# Shaping a helical minibinder against a viral PC4 domain protein

The target was a protein from a viral metagenome that contains a transcriptional coactivator p15 (PC4) C-terminal domain.

Target sequence: MADIWKDVKIIGKIKEKNGEFIIKIVDLRGNLKIDMRHHVATDKYTGPGKGVLLDYDLASSIFSGNLFDKAFSELDTIVSKKEKAIKKSKLRKK

Starting binder sequence: SLRELLAIARRLLDEIEELIAEFEEAMDPEDEEERLILDAPQGELGDLRELYNMVRTEDEARSLIRMLERRKAAVAKAVRAVRAARQ

Structure prediction before any mutation:
């Protein structure tokens, strides 16, 4: 095996201001993982950046526990409370 | 040899870390784009060090060296760009 890091399949790309967030399946020395990371693309710098590698067992546990769904539900609740507080603050002032 | 290739990869990792420090020293900490350019190689460096620990063959070491040379070149370009902006 010539490459220590192989991109197996691109799952999705999300456009960002200065690049993309990309979810891939990768193969690291025969170990398949989910890679989720920012890819920076500016005039000064192009390259992969901040992200996380999930091995099969970790990815399987996150999926079977619905942990992304639960995390987003909690995030959505927190964001909604903040927006209500901001609206109250603006109404109270003048 | 594998040992010699691993030594080259280790030096490249250290050089990348040093270049990241040079970028951080020269950048404007209030510039959002420059923060992103700093964060990218800083965030990836841990993964690259883990790949180094996984190498078992000369072909794997050469593959890692190619990745590290590309990253070194990218960070070095960023350092030059930010220094040029400061005259």
């Amino acid at each position: 095996m010539a490459d220590i890091w192989k991109d197996v399949k691109i799952i999705g790309k999300i456009k960002e201001k200065n690049g993309e967030f990309i979810i891939k399946i990768v193969d690291l020395r025969g170990n398949l993982k989910i890679d989720m990371r920012h890819h920076v693309a500016t005039d000064k710098y192009t390259g992969p950046g901040k992200g996380v590698l999930l091995d099969y067992d970790l990815a399987s546990s996150i999926f079977s526990g619905n942990l992304f769904d639960k995390a987003f539900s909690e995030l959505d609740t927190i964001v909604s409370k903040k927006e209500k507080a901001i609206k109250k603050s603006k109404l109270r002032k003048k | 040899s594998l040992r010699e290739l691993l030594a080259i990869a280790r030096r490249l990792l250290d050089e990348i870390e040093e270049l990241i420090a040079e970028f951080e020293e020269a950048m404007d900490p209030e510039d959002e784009e420059e923060r992103l350019i700093l964060d990218a190689p800083q965030g990836e460096l841990g993964d690259l060090r883990e790949l180094y620990n996984m190498v078992r063959t000369e072909d794997e070491a050469r593959s890692l060296i190619r990745m590290l040379e590309r990253r070194k070149a990218a960070v070095a370009k960023a350092v030059r760009a930010v220094r040029a902006a400061r005259q």

The site spanned strands and neighbouring loops of the target. It offered nonpolar surface at Ile4, Trp5, Leu28, Val40, Tyr45 and Pro48, along with positive charges at Lys17, Arg29, Arg37, Lys44 and Lys50. The 87-residue binder met it mainly through its second and third helices.

Each candidate carried one change to the incumbent, the best design up to that point. All structures and shifts in binding came from a computational model's assessment of each interface, and none was measured.

## Helix 3 and the surfaces around target Arg29 and Tyr45

Changing binder glutamate 60 to proline weakened predicted binding. The glutamate, in helix 3, had rested against target Arg29 and formed a salt bridge with it. Proline kept the contact but could not pair with the charge, and it may also have strained the helix. Binder Arg56 no longer sat close to the like charge of target Arg29, but this was evidently too little compensation.

With binder alanine 74 changed to phenylalanine, the modelled interface deteriorated sharply. Alanine had fitted against target Tyr45, while the ring also reached target Thr46 and Gly47. Added contact need not mean a better fit: the larger side chain probably crowded a place where helix 3 already lay close to the target.

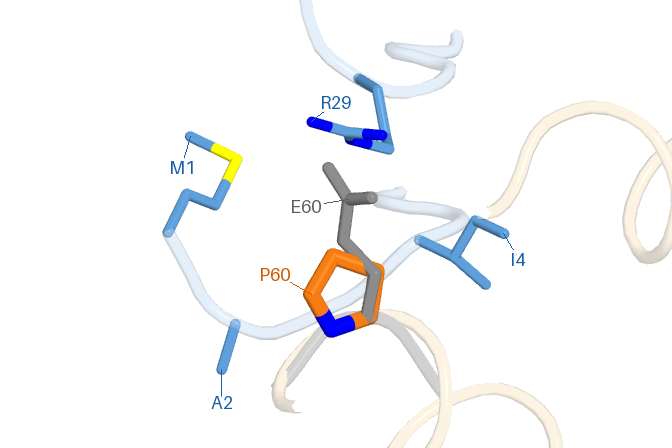
Glutamate 60 to proline is shown near target Ile4 and Arg29, with the old side chain gray, the new one orange and target residues blue. Dashes in these pictures mark polar contacts in a single prediction; a bond that most other predictions lack is treated as absent in the text.



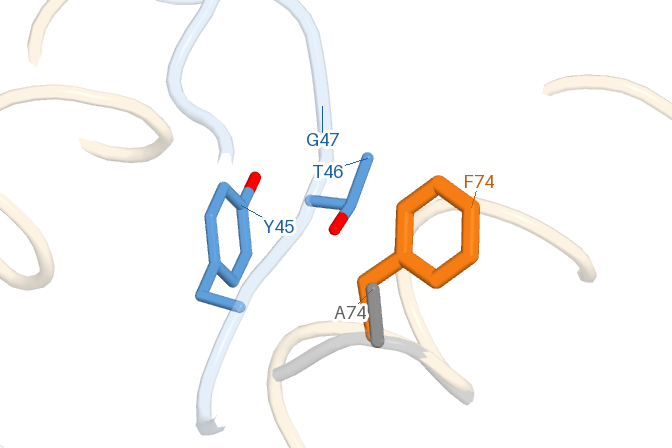
Alanine 74 to phenylalanine is shown beside target Tyr45, Thr46 and Gly47.

The change of binder proline 41 to glutamine ranked better and became the incumbent. Both residues lay against target Tyr45, but hydrogen bonds appeared nearby, from binder Glu33 to target Thr42 and from binder Glu44 to target Tyr45, while a few other contacts lapsed. Proline cannot donate a backbone hydrogen bond, so its removal may have let helix 2 settle more favorably.

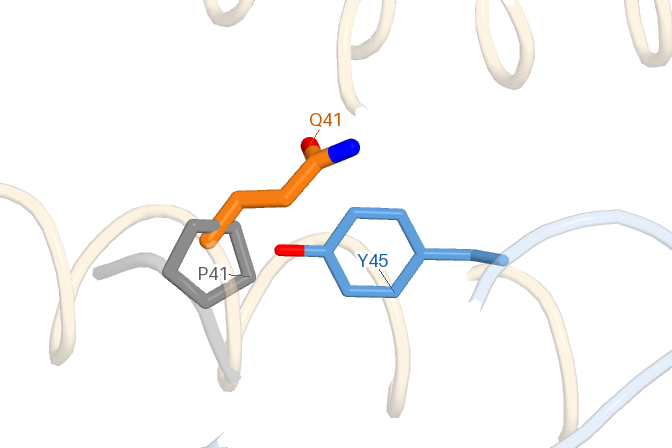
Proline 41 to glutamine is shown beside target Tyr45.

Shortening binder glutamate 60 to aspartate gave a candidate that underperformed in silico. The salt bridge to target Arg29 survived, but the packing that glutamate made in this incumbent against target Ala2 and Ile4 disappeared. Together with the proline result, this suggested that both charge and reach mattered here.

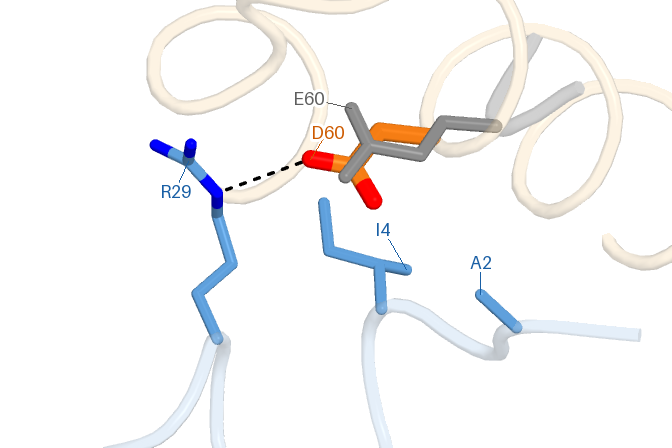
Glutamate 60 to aspartate is shown with target Ala2, Ile4 and Arg29.

## Helix 2 along target Thr42 to Pro48

Changing binder glutamate 44 to arginine left the ranking about the same. Arginine stayed against target Pro48 but gave up the hydrogen bond to target Tyr45. Gains elsewhere, including binder Leu51 against target Leu28, may have offset the loss. A tie did not displace the incumbent.

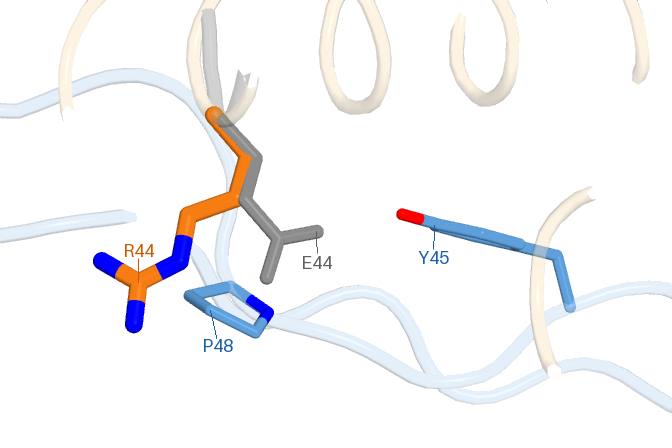
Glutamate 44 to arginine is shown with target Tyr45 and Pro48.

Predicted binding held steady when binder glutamate 44 was changed to phenylalanine. The ring spread over target Trp5, Arg37, Pro48 and Gly49. That broader packing may only have balanced the lost hydrogen bonds, from this position to target Tyr45 and from binder Glu33 to target Thr42.

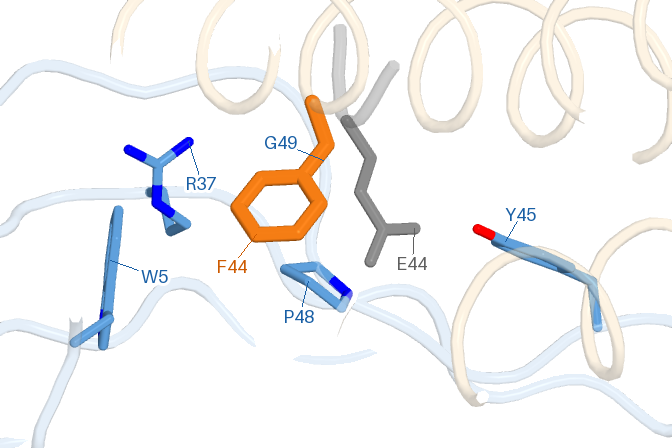
Glutamate 44 to phenylalanine is shown among target Trp5, Arg37, Tyr45 and Pro48.

The candidate changing binder glutamate 33 to asparagine ranked worse. Glutamate had touched target Asn18 and Thr42 and hydrogen-bonded to the threonine. Asparagine made only a hydrogen bond to Asn18, and binder Ile37 lost contact with target Lys44. The shorter, neutral side chain apparently could not span this part of the site.

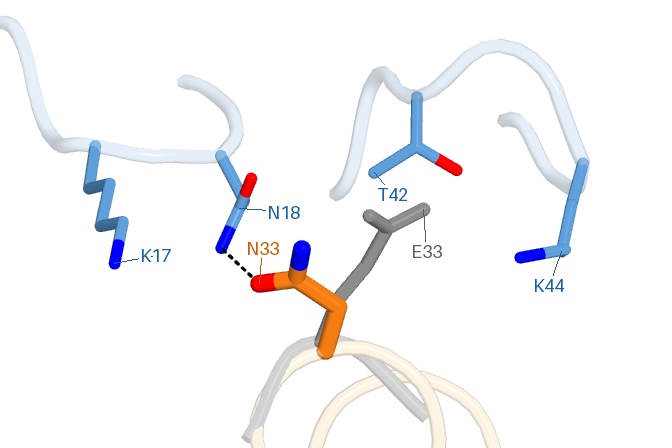
Glutamate 33 to asparagine is shown near target Asn18 and Thr42.

Changing binder glutamate 44 to lysine produced a design expected to be a weaker binder. Lysine retained contact with target Pro48 and lost the hydrogen bond to target Tyr45. Arginine had done likewise without penalty, so neither that loss nor positive charge alone explained the result.

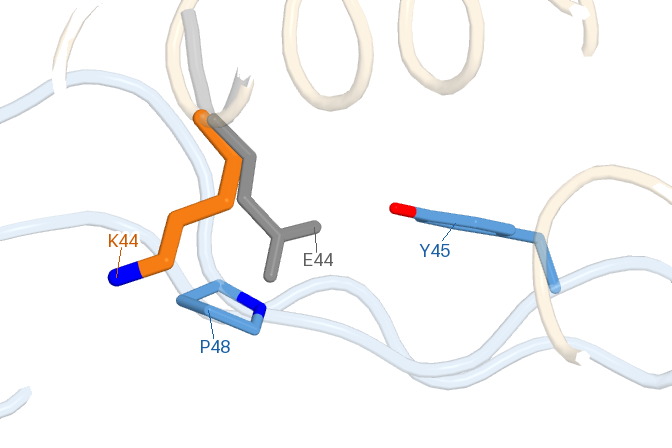
Glutamate 44 to lysine is shown with target Tyr45 and Pro48.

## Helix 2 facing target Lys17, Val40 and Lys50

The change of binder aspartate 39 to serine made little difference in silico. Aspartate had formed a salt bridge with target Lys50, which serine only grazed. The ion pair seemed dispensable, as pairs exposed to water often are.

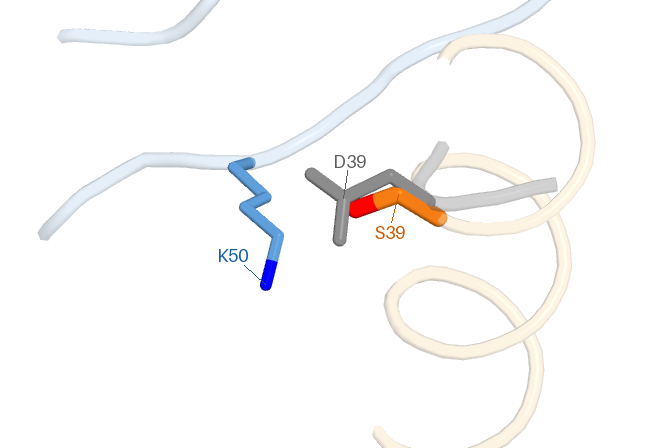
Aspartate 39 to serine is shown beside target Lys50.

Binder leucine 36 to methionine ranked level with the incumbent. Either side chain leaned on target Asn18 and no other contacts shifted, consistent with an exchange between nonpolar residues of similar size.

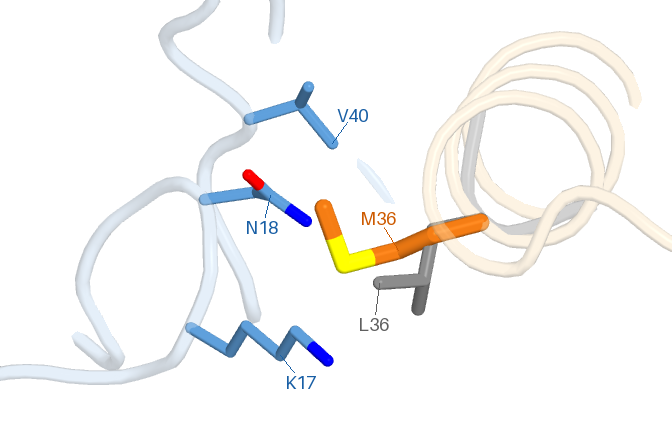
Leucine 36 to methionine is shown with target Lys17, Asn18 and Val40.

Lengthening binder aspartate 39 to glutamate left predicted binding essentially unchanged. Both the packing and the salt bridge with target Lys50 persisted. Alongside serine, this suggested a position fairly indifferent to length and negative charge.

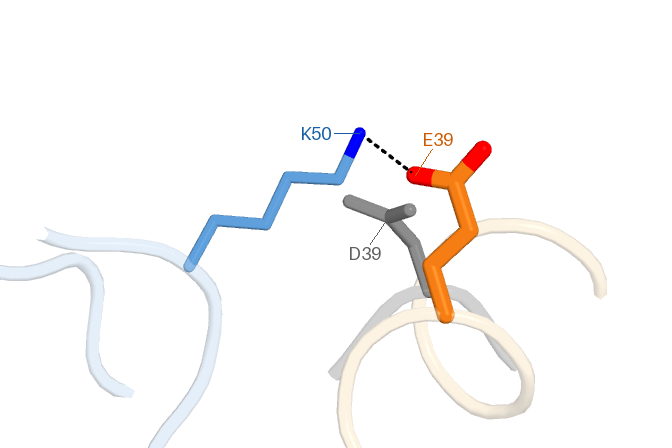
Aspartate 39 to glutamate is shown beside target Lys50.

When binder alanine 40 was changed to aspartate, the candidate ranked far worse. Alanine had only brushed target Val40, Tyr45, Pro48 and Gly49. Aspartate pressed against Val40 and Gly49 and hydrogen-bonded to the Val40 backbone, while contacts shifted as far away as helix 3. Confining a charge in this tight, largely nonpolar space probably cost more than the hydrogen bond returned.

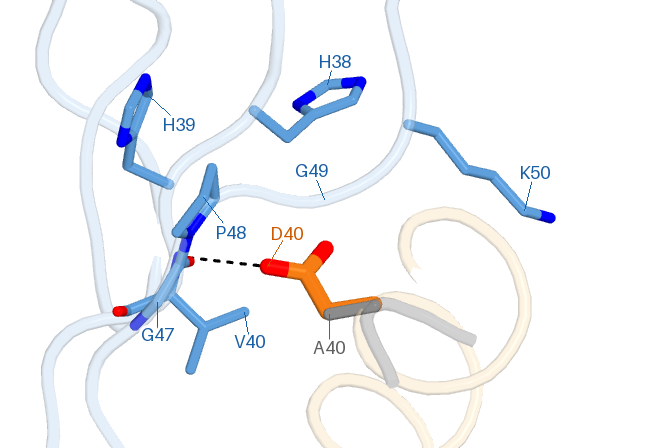
Alanine 40 to aspartate is shown near target Val40, Pro48 and Gly49.

Changing binder glutamate 32 to glutamine had no clear effect on the ranking. The salt bridge to target Lys17 vanished, and glutamine found no lasting partner, so this charge pair also appeared to contribute little.

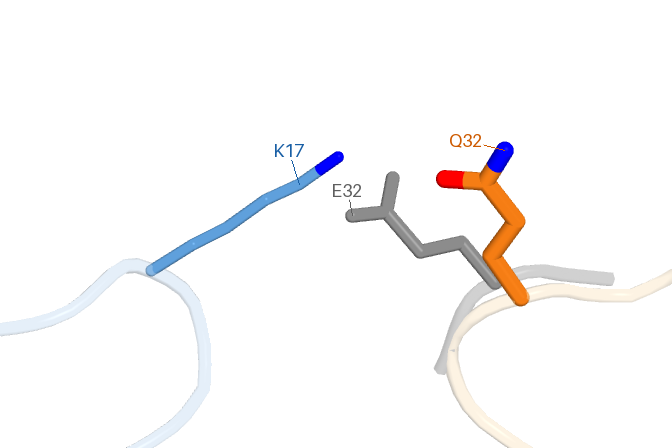
Glutamate 32 to glutamine is shown beside target Lys17.

## Around target Lys44, Tyr45 and Pro48

The modelled interface deteriorated on changing binder glutamine 41 to asparagine. Asparagine still lay against target Tyr45 and even hydrogen-bonded to it. However, binder Glu44 lost its bond to that tyrosine, and binder Arg71 lost its bond to the backbone of target Thr46. The shorter amide may have gained its interaction at its neighbours' expense.

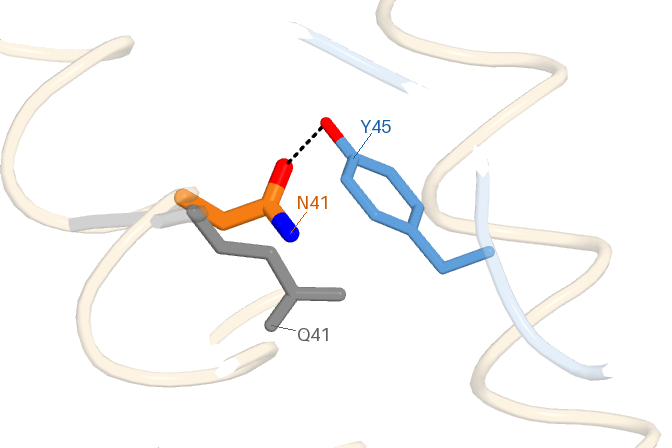
Glutamine 41 to asparagine is shown beside target Tyr45.

Binder lysine 77 to arginine performed much like the incumbent in silico. Lysine had scarcely reached target Asp43 and Lys44, and arginine made no consistent contact, leaving little to gain or lose.

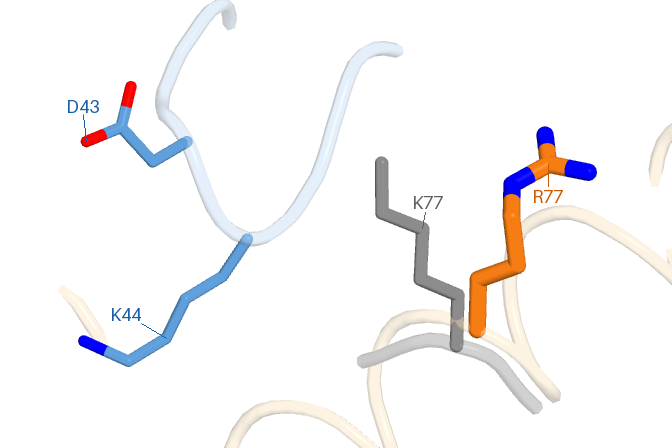
Lysine 77 to arginine is shown near target Asp43 and Lys44.

Changing binder glutamate 44 to tryptophan strengthened predicted binding, and this candidate became the incumbent. The indole traded the hydrogen bond to target Tyr45 for packing across target Trp5, Arg37 and Pro48. Binder Ser63 also gained a hydrogen bond to the backbone of target Ile4, and binder Arg66 a salt bridge to target Asp3. Phenylalanine had reached the same patch without benefit, so the advantage may have come from the larger ring's fit rather than aromatic character alone.

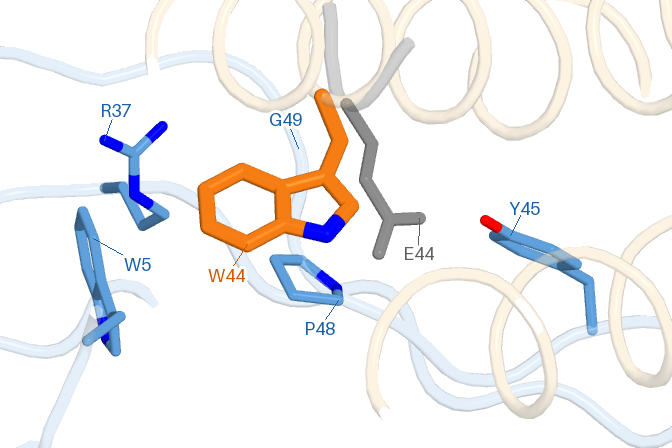
Glutamate 44 to tryptophan is shown among target Trp5, Arg37, Tyr45 and Pro48.

The change of binder isoleucine 37 to serine ranked worse. Isoleucine had covered target Lys44 and Tyr45, whereas serine kept only the tyrosine contact and added a hydrogen bond to target Thr42. Binder Glu33 also lost its salt bridge to target Lys44, and binder Ala74 its contact with target Tyr45. A small polar group seemed a poor substitute for branched nonpolar bulk.

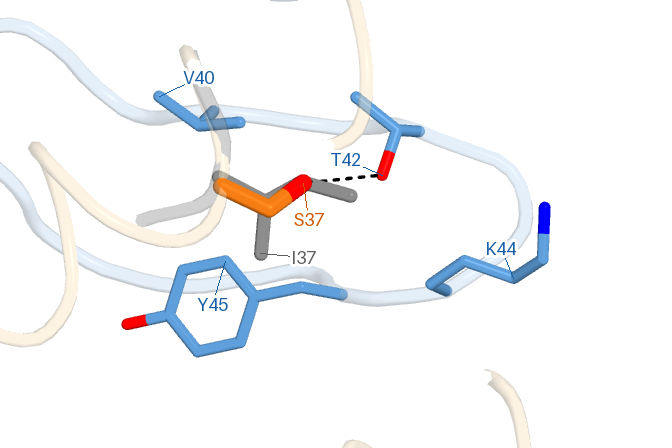
Isoleucine 37 to serine is shown with target Thr42, Lys44 and Tyr45.

## The interface as a whole

The best design carried proline 41 to glutamine and glutamate 44 to tryptophan. It ranked far better than the start, and its interface was predicted with confidence.

Final binder sequence: SLRELLAIARRLLDEIEELIAEFEEAMDPEDEEERLILDAQQGWLGDLRELYNMVRTEDEARSLIRMLERRKAAVAKAVRAVRAARQ

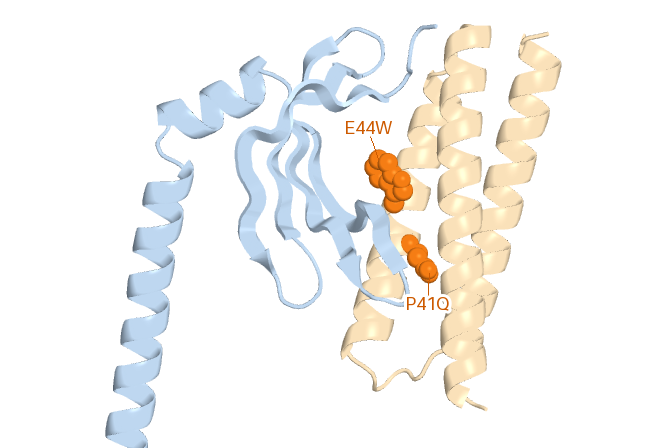
The final complex is shown with the target pale blue, the binder pale orange and the changed side chains as orange spheres.

On binder helix 2, the predictions favored tryptophan at 44 against target Trp5, Arg37 and Pro48, glutamine at 41 against target Tyr45, and nonpolar bulk at 37. They also favored long acidic side chains at binder position 33, reaching target Thr42 and Lys44, and at 60, beside target Arg29. Binder Asp47, Leu51 and Met67 contacted the target too, but were never varied.

Binder positions 40 and 74 were better left as alanine, since a charge at the former or a large ring at the latter brought the largest predicted losses. The predictions also disfavored proline at 41 or 60, lysine at 44, and the shorter side chains tried at 33, 37, 41 and 60. Binder positions 32, 36, 39 and 77 tolerated the changes tried.